# Sculpting a minibinder for a Lokiarchaeota Roadblock protein

The target is a Roadblock/LAMTOR2 domain-containing protein from Candidatus Lokiarchaeota.

Target sequence: MLNTMVEEKNITEKLETVLKRLLASNRDITIVIVTTMEGLPILSILPRGYDETRISAMVATLLSLSERTVVDMEIGVFKQIFIKGVDGYLLIFDAEPAVLAVSTTEKAKLGLVFLECERASHKISKILKK

Starting binder: DARLALMAMTLKQMHKQKISPAEARKILDKARARLGVTLQEVKDYLAKNAKHYSASFREYWRKVKQ

This is the structural model for those sequences.
């Protein structure tokens, strides 16, 4: 029986492949999560003890502020967020109609992480648009 | 249609998080606007596939779509 359950499952499987490949691309990546623009998690790969809902809510707050900021500063539409902490990085990428958030240790080579996240965000967007 | 599948996945997540039907409707309407999807298209999608959703989710959706 062909149905939308197969479609939702296919989407989840394609997204899972993208996230697993992103996580495997760099041992300094610790968290990968895809959320809706409204901050609802779609799929994540998290270390034990991490709260998917709390992370998704934080991403939504950052996205909301950033979307308003780029408009008010007249620099276009949201593209990405980069936060540098003492012990790691948080990167958030537009993957319209979703958002890709990635956390790393401070040892991450940012050029490689940015490249891999841009590639992943394009794949995520493509999967979710069609 | 991936847009409609994403809407269903969003609704299932809101059900899992126990977001009230009233608040879920507000979130759904914003998400539909971003995706260019009508409420009727969402209704048709979920109805077509109702047998694949739990009874709990179907009851939740009844309240959201009001």
């Amino acid at each position: 029986m062909l149905n939308t359950m197969v479609e939702e499952k296919n989407i989840t499987e394609k997204l899972e492949t993208v996230l697993k490949r992103l996580l495997a691309s760099n041992r300094d990546i610790t968290i990968v999560i895809v959320t809706t623009m409204e901050g609802l998690p779609i799929l994540s790969i998290l270390p034990r003890g991490y709260d998917e809902t709390r992370i998704s809510a934080m991403v939504a707050t950052l996205l909301s502020l950033s979307e308003r900021t780029v408009v008010d500063m007249e620099i276009g539409v949201f593209k990405q967020i980069f936060i540098k902490g003492v012990d790691g990085y948080l990167l958030i990428f537009d993957a319209e109609p979703a958002v890709l958030a990635v956390s790393t240790t401070e040892k991450a080579k940012l050029g490689l992480v940015f490249l891999e996240c841009e590639r992943a965000s394009h794949k995520i967007s493509k999967i979710l648009k069609k | 249609d991936a847009r409609l599948a994403l809407m269903a996945m969003t609704l299932k997540q809101m059900h899992k998080q126990k977001i009230s039907p009233a608040e879920a409707r507000k979130i759904l309407d914003k998400a539909r606007a971003r995706l260019g999807v009508t409420l009727q298209e969402v209704k048709d999608y979920l109805a077509k596939n109702a047998k694949h959703y739990s009874a709990s989710f179907r009851e939740y959706w009844r309240k959201v779509k009001q």

Every structure and binding outcome here comes from prediction rather than measurement.

## 1. D1Y and Y45R

How does the D1Y/Y45R variant compare with the starting design, our first reference? Its predicted affinity falls far short. In the binder's third helix, Y45 rests against target T4 and E8 and hydrogen-bonds to E8. Arginine keeps T4 and forms a salt bridge with target E7, but abandons E8. At the binder's tip, D1Y loses a backbone hydrogen bond to E7. Either loss could outweigh the new charge pair.

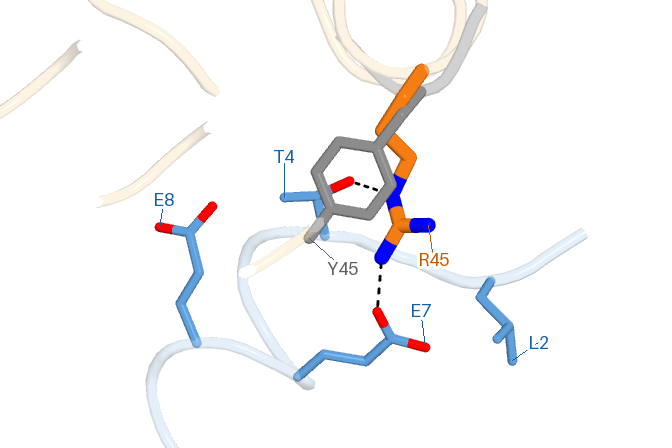
Y45R near target T4, E7 and E8, with the old side chain in gray, the new one in orange and target residues in blue. These views use one predicted model apiece and draw its polar contacts as dashes; some don't hold up in repeat predictions, and the text doesn't count them.

## 2. Q13H and Y53F

Do Q13H and Y53F hurt binding? Yes, predicted binding drops sharply. In the reference, first-helix Q13 lies against target L40 and P41, while the binder's loop residue Y53 hydrogen-bonds to target E8. Phenylalanine lacks the hydroxyl for that bond, but the variant cannot be placed reliably on the target, so its contacts offer no explanation.

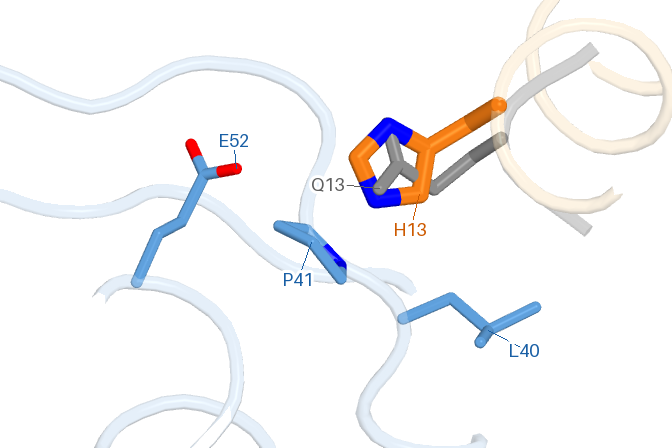
Q13H with target L40, P41 and E52.

## 3. L6Y and A31N

What's the likely effect of L6Y and A31N? Likely a gain in binding. In the binder's first helix, L6 touches target I42 and P97, and the larger tyrosine extends across this hydrophobic patch to L128. In the second helix, asparagine turns A31's glancing contact with target E38 into a hydrogen bond. Both could help, and both enter the new reference.

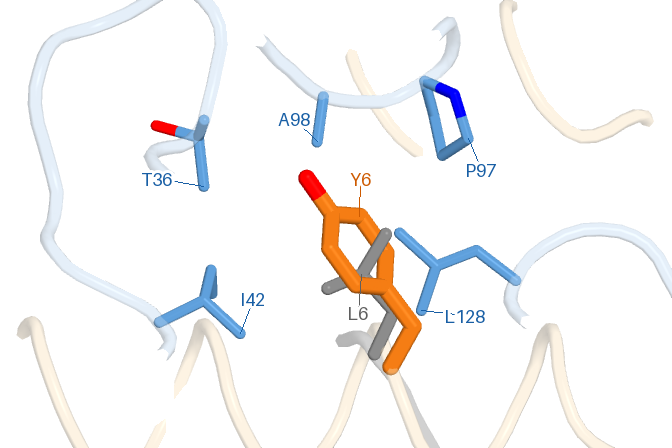
L6Y among target I42, P97 and L128.

## 4. T10I

How does T10I measure up? It outperforms the reference in predicted affinity and is carried forward. The first-helix threonine only grazes target T36, L40 and I42, whereas isoleucine settles against T36. A nonpolar side chain probably suits these largely greasy surroundings better. Elsewhere, binder H52 gains contact with target V6, and binder N49 lets go of target T4.

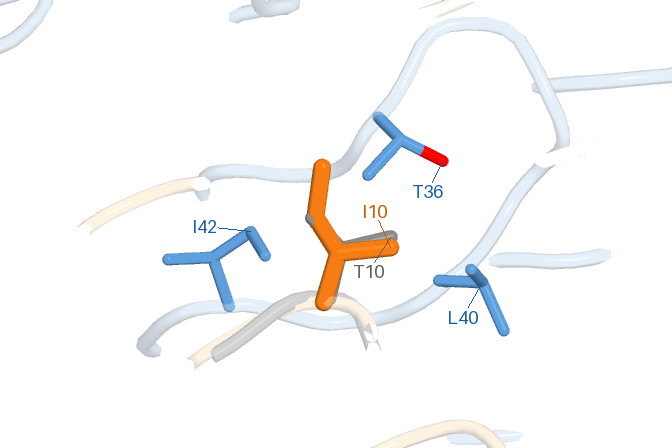
T10I beside target T36, L40 and I42.

## 5. A5I and H52T

Do A5I and H52T weaken binding? Yes, the prediction is for weaker binding. Binder A5 sits against target E7 and E8, and isoleucine adds I11, but the binder's D1 loses its backbone bond to E7. The added bulk may nudge the first helix out of place. H52T also swaps target V6 for N3, so the cause is uncertain.

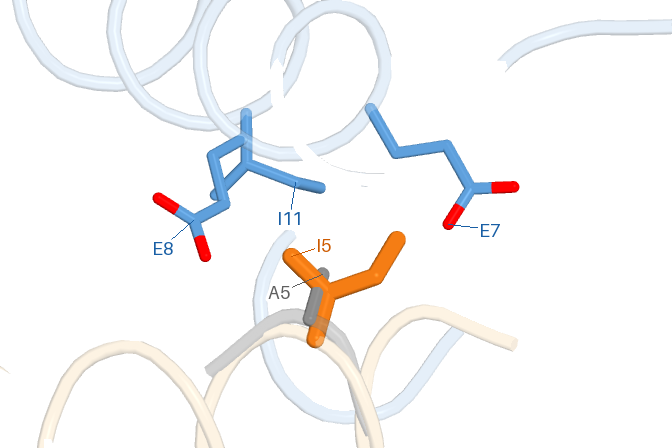
A5I facing target E7, E8 and I11.

## 6. R3Q and Y6F

What should we expect from R3Q and Y6F? Likely a loss in binding. In the binder's first helix, glutamine still touches target K129, and phenylalanine still covers target I42, P97 and L128. Binder A2 and H52 lose their respective contacts with target I11 and V6. The missing hydroxyl or positive charge might matter, but the contacts do not say which.

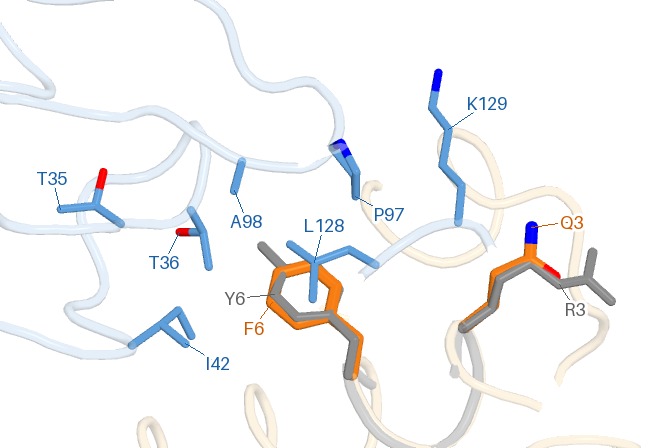
Y6F and R3Q with target I42, P97, L128 and K129.

## 7. A2R and Q13R

Where does the A2R/Q13R variant stand? Its predicted affinity is far below the reference's. At the start of the first helix, binder A2 nestles against target I11 and K130, with a backbone-to-backbone hydrogen bond to K130. Arginine keeps both neighbors but brings its positive charge near target K14, which may repel it. Q13R holds on to target L40 while losing P41.

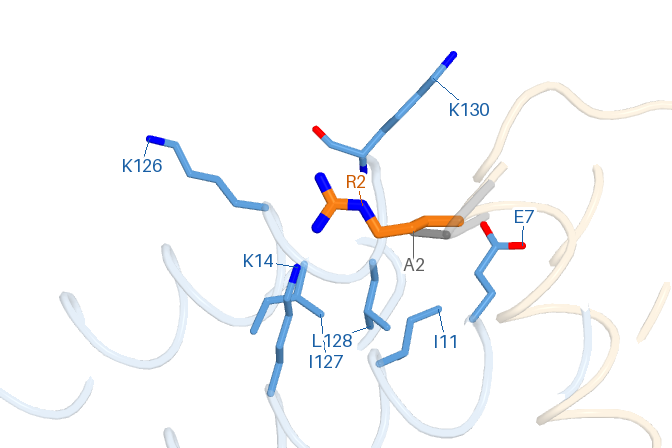
A2R near target I11, K14 and K130.

## 8. A2N and L35K

Do A2N and L35K hurt binding? Yes, severely, according to the prediction. Asparagine keeps A2's contacts and adds a hydrogen bond to the backbone of target I127. In the binder's second helix, L35K retains target P97 and bonds to the backbone of L128. The contacts alone do not explain the drop, though moving polar groups out of water into a partly hydrophobic site may cost more than the bonds repay.

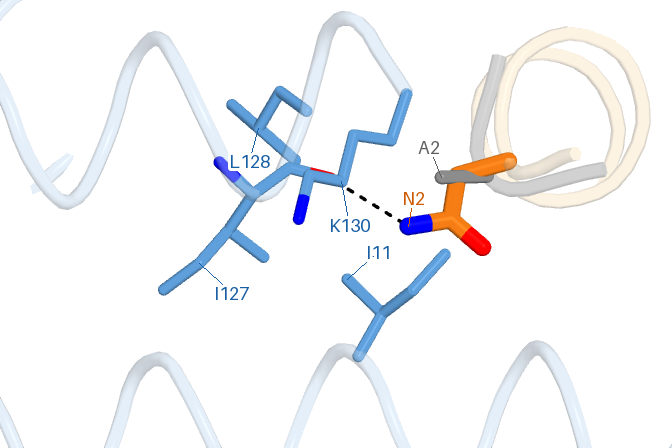
A2N beside target I11, I127 and K130.

## 9. A8R and M14V

What's the likely result of A8R and M14V? Likely a large loss in binding. Both sit in the binder's first helix. A8 touches target E8, yet arginine finds no lasting partner despite the opposite charges, and binder Y45 loses its hold on E8 too. The shorter valine hardly reaches target L40, which M14 lies against. Both sites appear to fit less well.

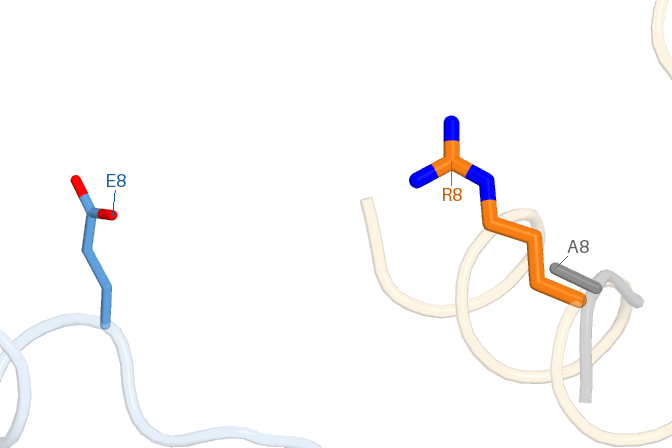
A8R near target E8.

## 10. Y6L and H52F

How does the Y6L/H52F variant fare? It falls short of the reference in predicted affinity. Leucine keeps target I42 and L128 but gives up P97. In the binder's third helix, phenylalanine moves from target V6 to T4 and M5, and neighboring binder Y53 loses some contact with target E8. Either substitution could be responsible.

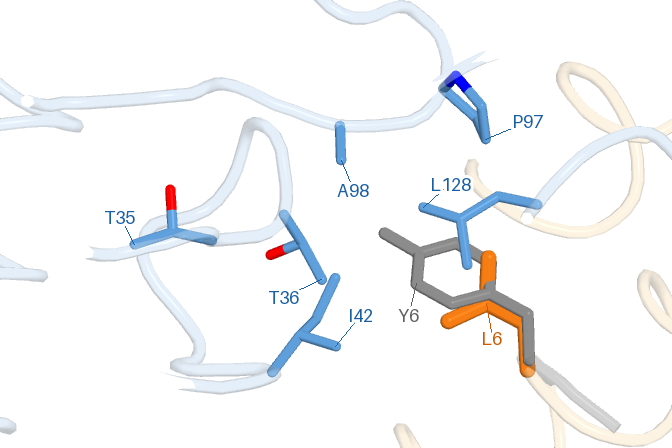
Y6L with target I42, P97 and L128.

## 11. R34A and Y53W

Do R34A and Y53W impair binding? Yes, the modelled loss is large. Second-helix R34 lies along target M37 and forms a salt bridge with E38, and alanine can do neither. Tryptophan drops Y53's hydrogen bond to target E8 and finds no stable replacement, while binder Y45 also loses E8. Weakening the grip on both glutamates probably explains the result.

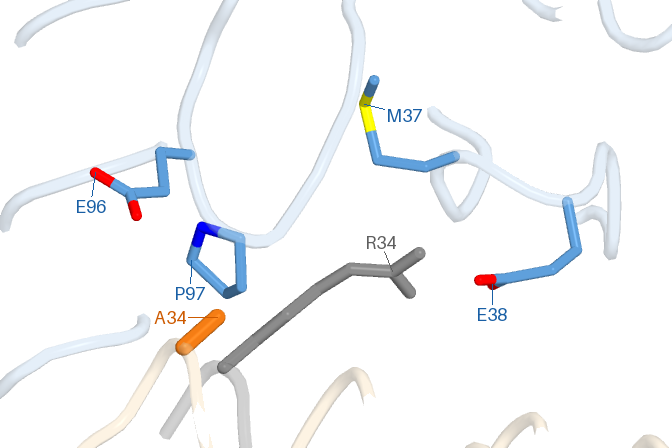
R34A near target M37, E38 and E96.

## 12. A2R and R3H

What are A2R and R3H likely to do? Likely cause a steep loss in binding. The new arginine forms a salt bridge with target E7, but again approaches the like charge of target K14, and binder D1 loses its bond to E7. Histidine keeps R3's contact with target K129 and bonds to its backbone. The repeated drop casts suspicion on A2R, without isolating it.

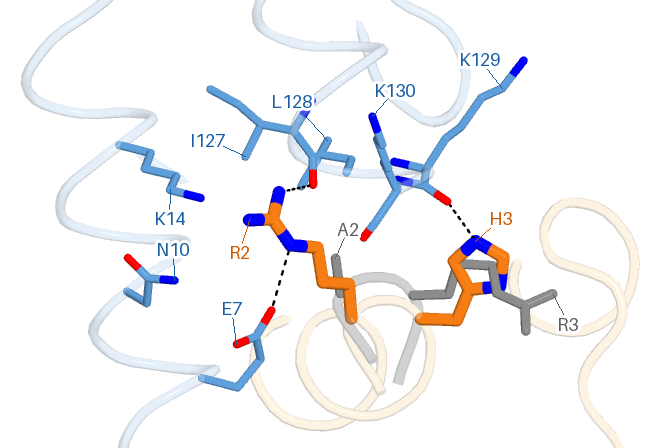
A2R and R3H with target E7, K14, K129 and K130.

## 13. A5G and I10V

How does the A5G/I10V variant compare? It is predicted to outperform the reference, and both substitutions are carried forward. Glycine only brushes target E7 and E8, where A5 made firm contact, while valine preserves I10's contact with target T36. Binder Y45 now also rests against E7. Trimming the first helix may let its neighbors seat better, though neither substitution can take sole credit.

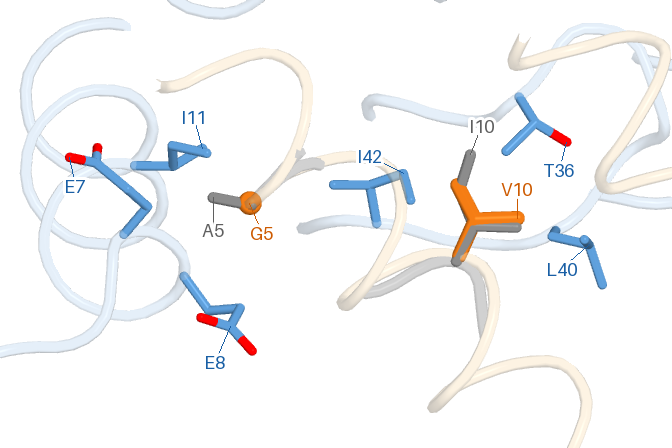
A5G and I10V with target E7, E8, I11 and T36.

## 14. I19E and Y45N

Do I19E and Y45N hurt binding? Yes, predicted binding is much weaker. Binder Y45 lies against and hydrogen-bonds to both target E7 and E8, whereas the short asparagine manages only a bond to target T4. In a binder loop, I19E gives up a faint contact with target L40. Losing the tyrosine seems the likelier cause, echoing the Y45R variant.

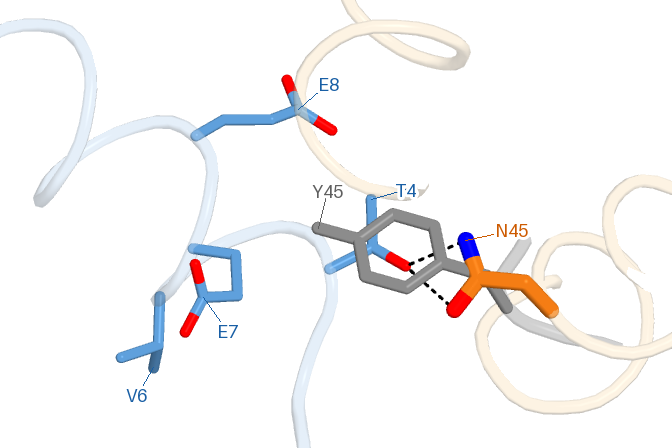
Y45N near target T4, E7 and E8.

## 15. Y6L

What's the likely effect of Y6L alone? Likely a loss in binding. Leucine again touches target I42 and L128 but misses P97, and binder V10 slips away from target T36. With no second substitution involved, the preference for tyrosine over leucine is clear, probably because the ring spans more of the patch.

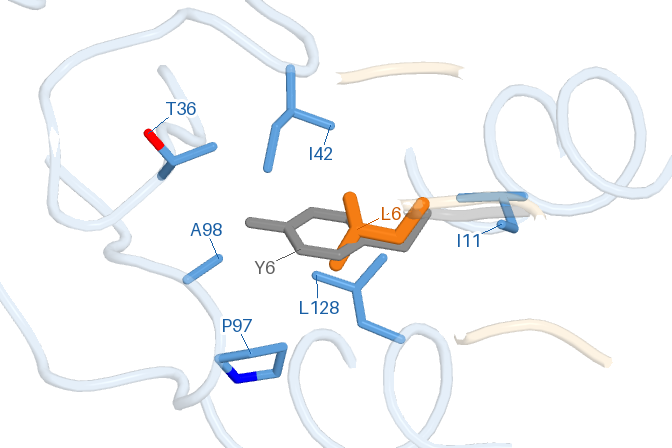
Y6L among target T36, I42, P97 and L128.

## 16. I27F and L35M

How does the I27F/L35M variant rank? It trails the reference in predicted affinity. Both positions are in the binder's second helix and keep their partners: target E38 for position 27, and target P97 and K129 for position 35. The contacts leave this loss unexplained.

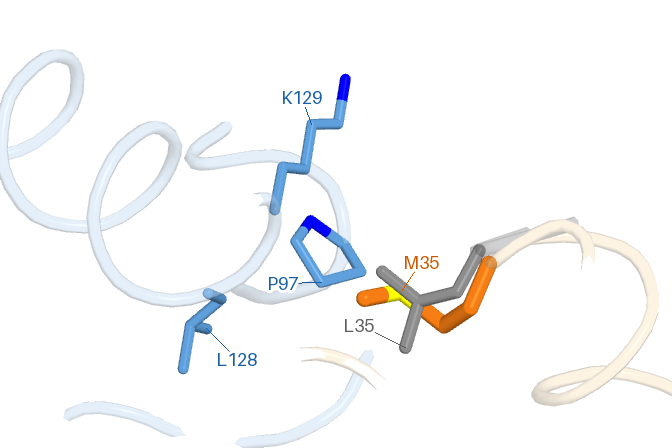
L35M beside target P97, L128 and K129.

## What this target wants

The best design is variant 13, which carries A5G, L6Y, T10V and A31N. It has a confidently modelled interface and far better predicted binding than the start.

Final binder: DARLGYMAMVLKQMHKQKISPAEARKILDKNRARLGVTLQEVKDYLAKNAKHYSASFREYWRKVKQ

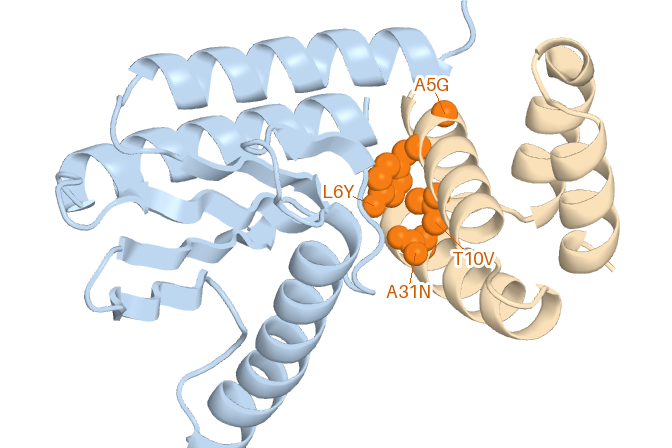
The final complex, with the target in pale blue, the binder in pale orange and side chains that differ from the start as orange spheres.

The predictions favor a first helix with tyrosine at position 6, spanning target I42, P97 and L128, and a branched nonpolar residue at 10 against target T36. These preferences have support from single substitutions. Binder M9 lies against target E8 and I11, while Q13 and M14 cover target L40.

The remaining advice rests on paired substitutions and contacts. The favored designs hold target E8 with binder K12, Y45 and Y53, and target E38 with binder N31 and R34. They keep small residues at binder positions 2, 5 and 8, and leucine at 35 against target P97.

The predictions discourage replacing any of the three interface tyrosines, placing positive charge near target K14, and adding bulk at those small positions. An extra hydrogen bond or salt bridge is no guarantee of better predicted binding, especially when existing contacts are lost along the way.